Q: The target is a STAS/SEC14 domain-containing protein from Pontibacter, with this sequence: MQIAYIIARDGMVVHSSTYSDIIFDSELEILQVIWKAKPTDSAFKETYLQGLSFVQEVQPVMLYCTDLTIIGPLEREQEAWLNNVFYGKLHDAVKQDVFTAVVFTEAHFKAIITNYAATEAVNTQDFMLFNYFTDRAEALHWLESVKKGQDASLFPISLHI

The starting design is an 86-residue minibinder: GPKSEPTQLLDKIEENGDTAAAQFAAHPELAQGSLNLVQFLLQVVKFVLRMSDISDDDRAWAYGIRDDLEALQRRLVAEVARRKAQ

The predicted pose of the binder on its target:
């Protein structure tokens, strides 16, 4: 069974705009934020606040996937807002560790390591475990294994040679 | 001659891996952040190993960096688990 099977499964649309979709997979309890176009600052914040509203008003969510393959790296102001405003609100709502799979292109990985200190790019709150992928199906597979009690940070990294 | 792209990336990965190790040694209470960084670096190693212009020497270097990062990852996972069990 390929990871593509999980991706093809439709979920509940929490938010949809020109800039982004937020899809909740109720079976796996994964909230996916999928960027479709570079947002304005207000559209960026609106997307994350809509996801937070779902978490606050419908159910807590501990598993997240953010697909950045279309828009590339976030702006410094966007990262600052997430770190200084949003992640604290998310922690208050869920009160548990959260697991976030981030999907980048390969060019995006190269740009981050070349142009930024890696600690700035991945420096996060201590309740957030991040993992990184170039394939959304692989990201969702990892989150599924986390849900089943298999924390990917406890397994050796898969080798692709 | 000038460094190839795989060589430049491996320099950056190794530098940031050394930073993660130093951060962990000095501040084990921040192991989660170091683990996030190490997981990112392991994905970059994966990318470098797929580059078509990687030399045999750089491939061997990349495997060494991967092994070091995986060892550090195991230590970080154990520390995160230990702190959460308290």
């Amino acid at each position: 069974m390929q990871i593509a099977y999980i991706i093809a499964r439709d979920g509940m649309v929490v938010h949809s705009s020109t800039y982004s979709d937020i899809i909740f997979d109720s079976e796996l309890e994964i909230l996916q934020v999928i960027w479709k176009a570079k947002p304005t600052d207000s559209a960026f914040k609106e997307t994350y606040l809509q996801g937070l509203s779902f978490v606050q008003e419908v159910q807590p969510v501990m598993l997240y996937c953010t697909d950045l393959t279309i828009i590339g790296p976030l702006e410094r102001e966007q990262e600052a807002w997430l770190n200084n405003v949003f992640y604290g609100k998310l922690h208050d709502a869920v009160k548990q560790d959260v697991f976030t799979a981030v999907v980048f292109t390969e060019a995006h990985f190269k740009a981050i390591i070349t142009n930024y200190a890696a600690t700035e790019a991945v420096n996060t709150q201590d309740f957030m475990l991040f993992n990184y992928f170039t394939d959304r199906a692989e990201a969702l597979h990892w989150l599924e294994s986390v849900k089943k009690g298999q924390d990917a940070s406890l397994f050796p990294i898969s080798l692709h040679i | 001659g000038p460094k190839s792209e795989p060589t430049q990336l491996l320099d950056k990965i190794e530098e940031n891996g050394d930073t993660a190790a130093a951060q962990f040694a000095a501040h084990p209470e921040l192991a989660q952040g170091s683990l996030n960084l190490v997981q990112f670096l392991l994905q970059v190693v994966k990318f470098v190993l797929r580059m078509s212009d990687i030399s045999d020497d750089d491939r061997a270097w990349a495997y060494g960096i991967r092994d070091d990062l995986e060892a550090l990852q195991r230590r970080l996972v154990a520390e995160v688990a230990r702190r959460k069990a308290q």

A: Every structure and every verdict on binding here comes from computation rather than measurement.

Q: The first step is Q39→N, in the binder's second helix, where the glutamine hydrogen-bonds to the backbone of target F130. What is the effect on affinity?

A: Predicted affinity increases greatly. N39 keeps that hydrogen bond and also rests against target N131 and Y132, further along the same strand. Asparagine carries the same amide on a side chain one carbon shorter, which probably lets the helix fit more snugly against the strand. This variant becomes the incumbent, the design on which the next edit is made.

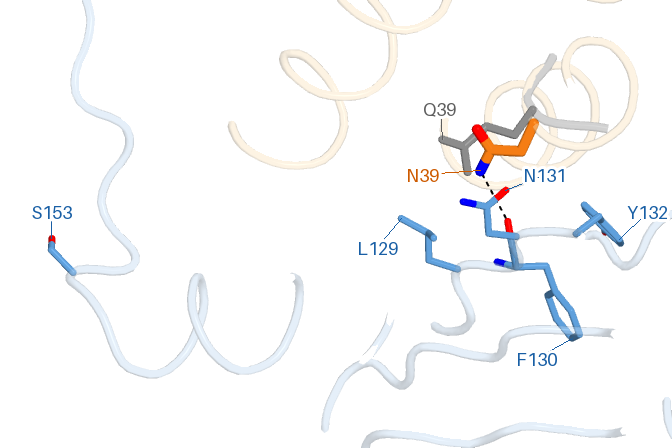
Binder edit Q39→N, with the old side chain in gray, the new one in orange, and target residues including F130, N131 and Y132 in blue. In every panel, a dashed line is a polar contact in that particular model; the text counts only contacts that most of the models share.

Q: One turn along, binder Q43 lies against target F109 and Y132. Does the Q43→A variant bind more tightly than the incumbent?

A: Yes, it is predicted to bind more tightly, and the edit is carried forward. Alanine still touches both aromatic residues, and binder F47 now meets target K110. The likely reason is that a methyl group suits this nonpolar spot better than a long polar side chain. Alanine also favors a helix.

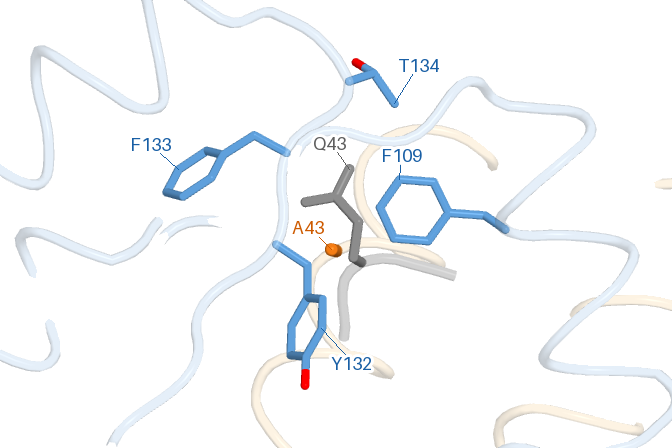
Binder edit Q43→A beside target F109, Y132, F133 and T134.

Q: Binder E29 sits in a loop and has no lasting contact with the target. Is the E29→R variant worse at binding than the incumbent?

A: No, it is modelled as equivalent. Arginine finds no steady partner either, so the charge reversal seems to lie too far from the target to matter. E29 stays.

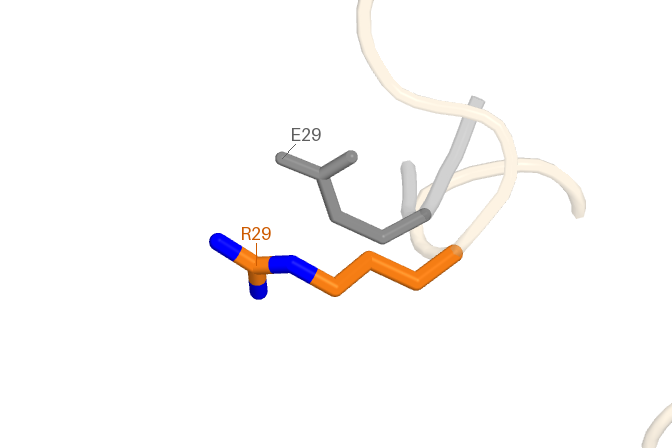
Binder edit E29→R, with no target residue near enough to be drawn.

Q: In the binder's first helix, K12 leans on target I113. Is the effect of K12→G on affinity positive, negative, or null?

A: Null, by the prediction. Glycine only grazes I113, which suggests that the lysine's contact contributes little. The incumbent keeps K12.

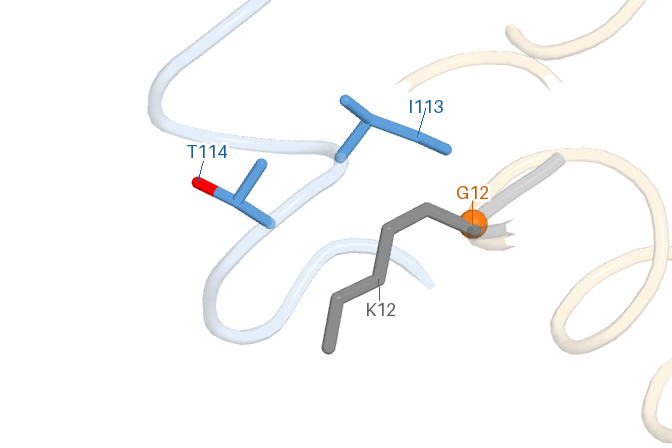
Binder edit K12→G next to target I113 and T114.

Q: K12→W puts a large aromatic ring in place of that same lysine on target I113. Keep or toss, binding-wise?

A: Toss; predicted binding worsens. Tryptophan still lies on I113, and binder L35 gains a contact with target L129. However, binder N36 loses its own contact with L129, and binder N16 loses a hydrogen bond to the backbone of target A118. Since removing the side chain is tolerated, the trouble is probably added bulk, which may shift how the binder sits.

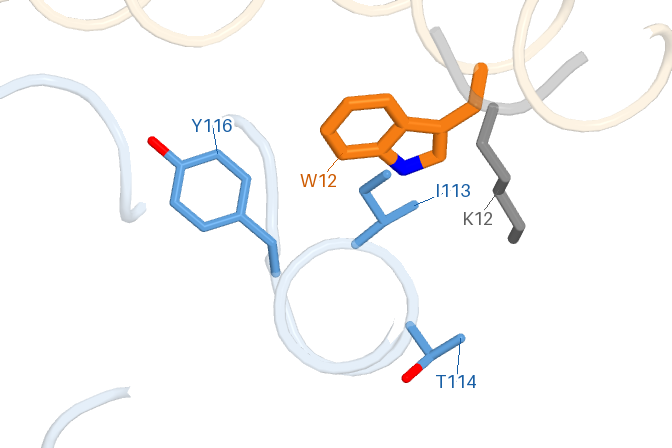
Binder edit K12→W with target I113, T114 and Y116.

Q: Back in the second helix, binder F40 nestles among target F109, I112, I113 and Y132. Would you keep the F40→N variant or drop it?

A: Drop it; computed binding suffers badly. Of those partners, asparagine reaches only Y132. Binder N16 also loses its hydrogen bond to the backbone of target A118, and binder N39 comes away from target N131. The phenyl ring appears to fill a hydrophobic hollow between the target's helix and strand, which a small polar amide cannot do.

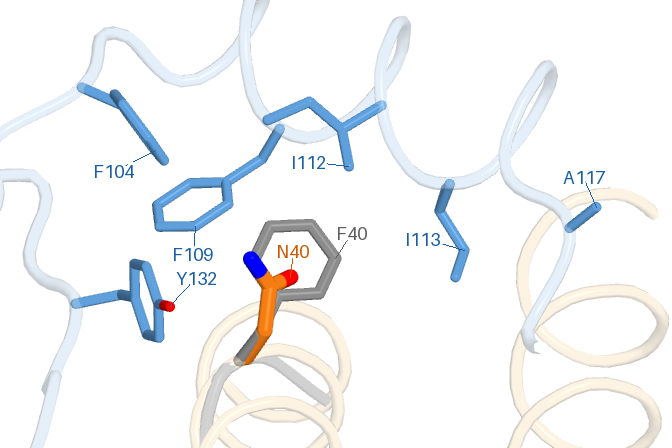
Binder edit F40→N among target residues including F109, I112, I113 and Y132.

Q: F40→W offers the same four target residues a larger aromatic side chain. How does that affect affinity?

A: Predicted affinity decreases, though less than with asparagine. Tryptophan holds on to target F109, I112 and Y132 and reaches F104, but gives up I113. Taken together, the two edits suggest that this site needs a particular shape as well as a nonpolar surface, and that phenylalanine is the closest match of the three. F40 stays.

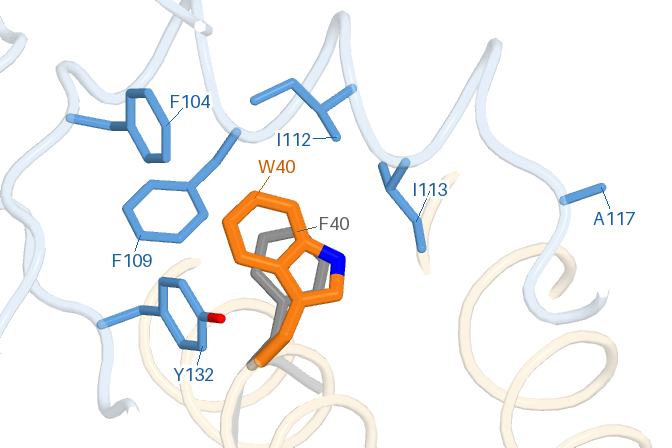
Binder edit F40→W among target residues including F104, F109, I112, I113 and Y132.

Q: V80, in the binder's third helix, has no consistent partner on the target. Does the V80→K variant bind more tightly than the incumbent?

A: No, modelled binding is essentially unchanged. The lysine forms a salt bridge with D97 in a target loop, while the bridge between binder R50 and target E106 disappears. The two changes may cancel, or neither bridge may be worth much. The edit is not carried forward.

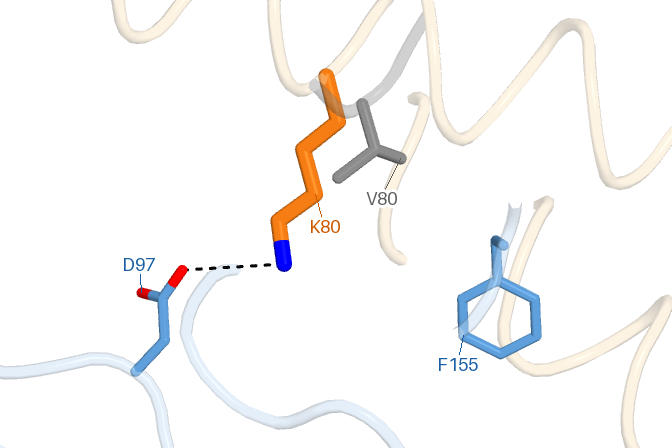
Binder edit V80→K near target D97 and F155.

Q: Binder Q32, in the second helix, touches target D126, M128 and L129 and hydrogen-bonds to the M128 backbone. Is the Q32→M variant a worse binder than the incumbent?

A: No, the two are predicted to be equivalent. Methionine keeps those neighbors and adds target F155, but its side chain cannot make the glutamine's hydrogen bond. Extra nonpolar contact plausibly makes up for the lost polar one. Q32 remains.

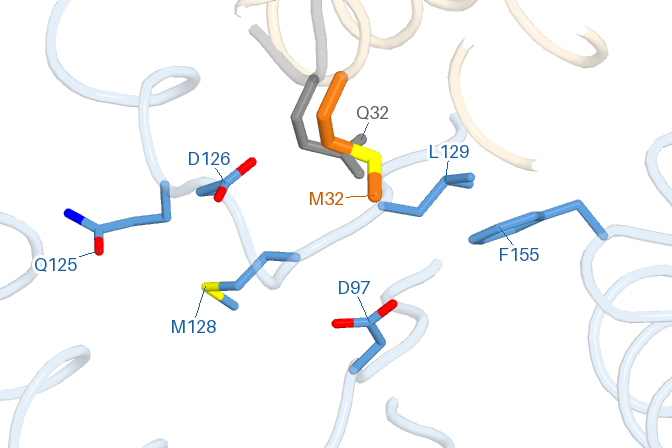
Binder edit Q32→M with target residues including D126, M128, L129 and F155.

Q: Binder Q73, in the third helix, makes no regular contact with the target. Is the effect of Q73→W positive, negative, or null?

A: The computed effect on affinity is null. Despite its size, tryptophan merely brushes target P156, probably too lightly to help. The salt bridge from binder R50 to target E106 is lost again with no evident cost, hinting that it matters little. The incumbent keeps Q73.

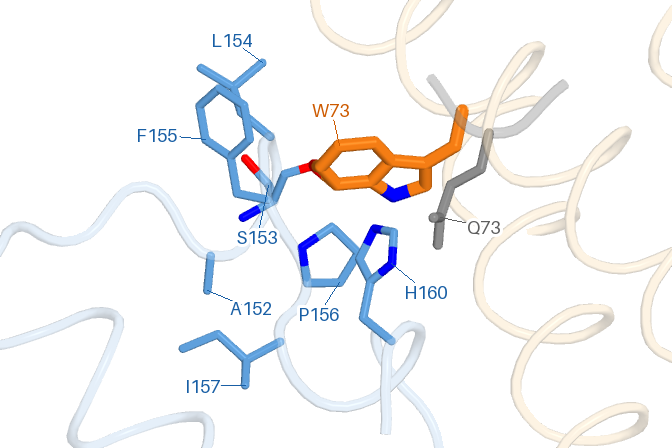
Binder edit Q73→W alongside target residues including L154, F155, P156 and I157.

Q: In the second helix, binder F47 lies against E106, F109 and K110 on a target helix. F47→V: keep or toss?

A: Keep; predicted binding improves, and this variant becomes the incumbent. Valine touches the same target residues with a much smaller side chain. Binder M51 now rests on target K110, while binder E5 stops packing against that lysine but keeps its salt bridge to it. Binder K46 loses its bridge to target E138. The ring may be more than this spot comfortably holds, with valine letting the end of the helix settle closer.

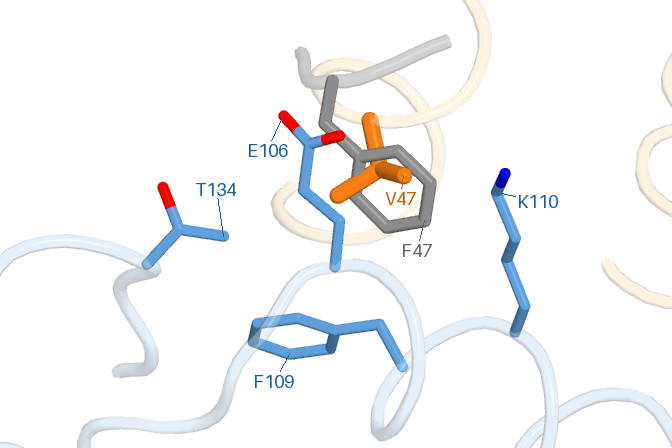
Binder edit F47→V facing target E106, F109, K110 and T134.

Q: Binder A43 sits against target F109 and Y132. Would you keep or drop an A43→W variant?

A: Drop it; binding is expected to suffer severely. Tryptophan retains both partners, reaches target F133 and T134, and hydrogen-bonds to T134, while binder L37 picks up target A121. Yet binder N39 loses touch with target N131, and the salt bridge from binder E5 to target K110 breaks. Alanine outperforms both glutamine and tryptophan here, so space is probably tight. A large residue can collect contacts of its own while levering the rest of the interface out of position.

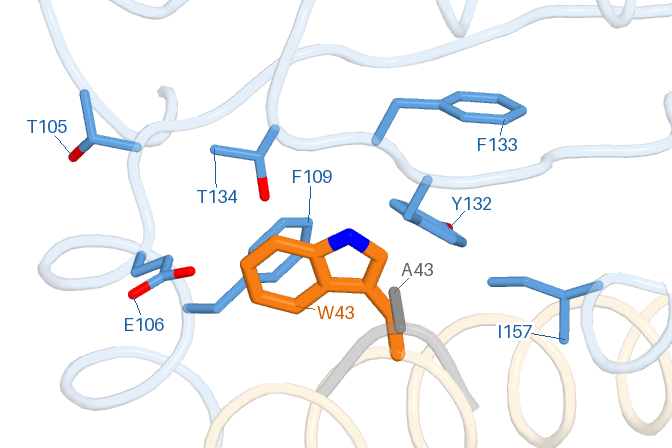
Binder edit A43→W with target residues including F109, Y132, F133 and T134.

Q: In the third helix, binder K84 lies against target D97, forms a salt bridge with it, and hydrogen-bonds to the backbone of target D126. What does K84→R do to affinity?

A: It has no discernible effect on predicted affinity. Arginine preserves the contact and the salt bridge with D97, though not the bond to D126. Either positive side chain seems to serve, and K84 is retained.

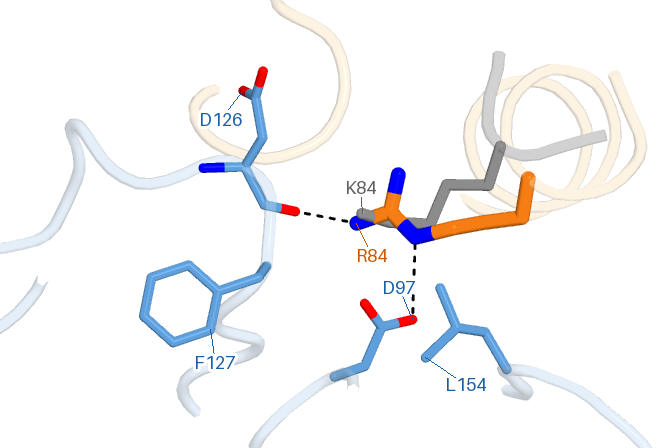
Binder edit K84→R near target D97, D126, F127 and L154.

Q: Binder L9, in the first helix, rests on target K110. Does the L9→E variant bind more tightly than the incumbent?

A: No, computed binding is about the same. Glutamate touches target K110 and I113. Elsewhere, binder K12 gains a hydrogen bond to the backbone of target Y116, and binder K46 regains its salt bridge with target E138. The contacts do not explain why these additions bring no benefit. L9 stays.

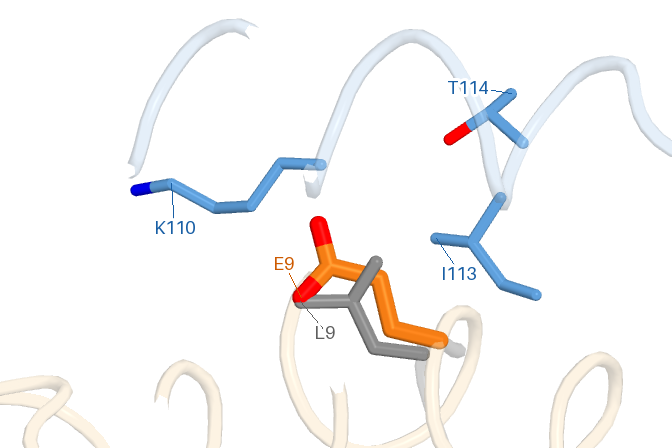
Binder edit L9→E beside target K110, I113 and T114.

Q: In the incumbent, L37 of the binder's second helix has no persistent contact with the target. Is the L37→A variant worse at binding?

A: No, it is predicted to be on a par. Alanine only skims Y116, A118 and A121 in a target loop. Binder F40 and L41 now touch target Y116, and binder N16 hydrogen-bonds to its backbone. The loop may be adjusting around the smaller side chain with no net gain, and the incumbent keeps L37.

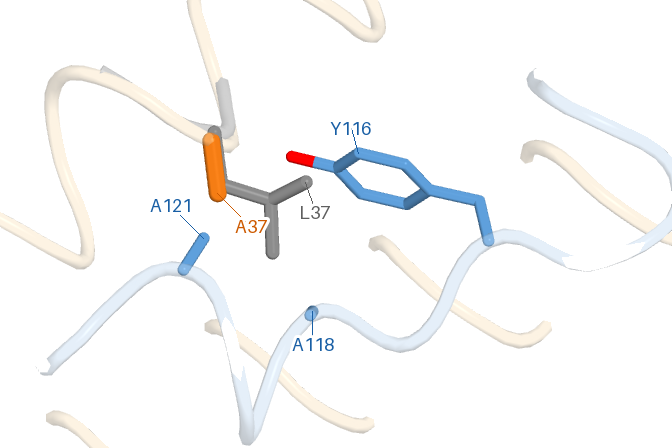
Binder edit L37→A with target Y116, A118 and A121.

Q: Which design comes out best overall?

A: The one carrying Q39→N, Q43→A and F47→V. It is predicted to bind far better than the start, and its interface is modelled with confidence. Its sequence is: GPKSEPTQLLDKIEENGDTAAAQFAAHPELAQGSLNLVNFLLAVVKVVLRMSDISDDDRAWAYGIRDDLEALQRRLVAEVARRKAQ

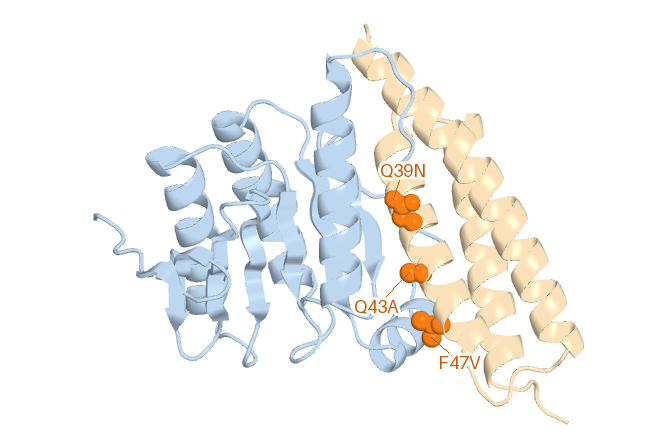
The whole final complex, with the target in pale blue, the binder in pale orange, and the side chains that differ from the start as orange spheres.

Q: What does this target want from a binder?

A: The predictions favor a helix, here the binder's second, fitted closely against the target's M128 to Y132 strand and the helix bearing F109. Along the strand, the amides of binder Q32, N36 and N39 hydrogen-bond to the target backbone. The shorter amide is strongly preferred at 39, methionine does as well as glutamine at 32, and N36 is untested. In the middle, binder position 40 favors phenylalanine against target F109, I112 and Y132. Beyond it, compact nonpolar side chains do best, with alanine at 43 and valine at 47.

Around that core, binder E5, R50 and K84 pair with the opposite charges of target K110, E106 and D97, although gaining or losing a salt bridge is a poor guide to predicted affinity. The edits tried at binder positions 9, 29, 37, 73, 80 and 84 make little difference. What the predictions argue against is a small polar residue at binder position 40, a long or bulky one at 43, and tryptophan at 12 or 40. They favor side chains that fit the available space, even where a larger one would touch more of the target.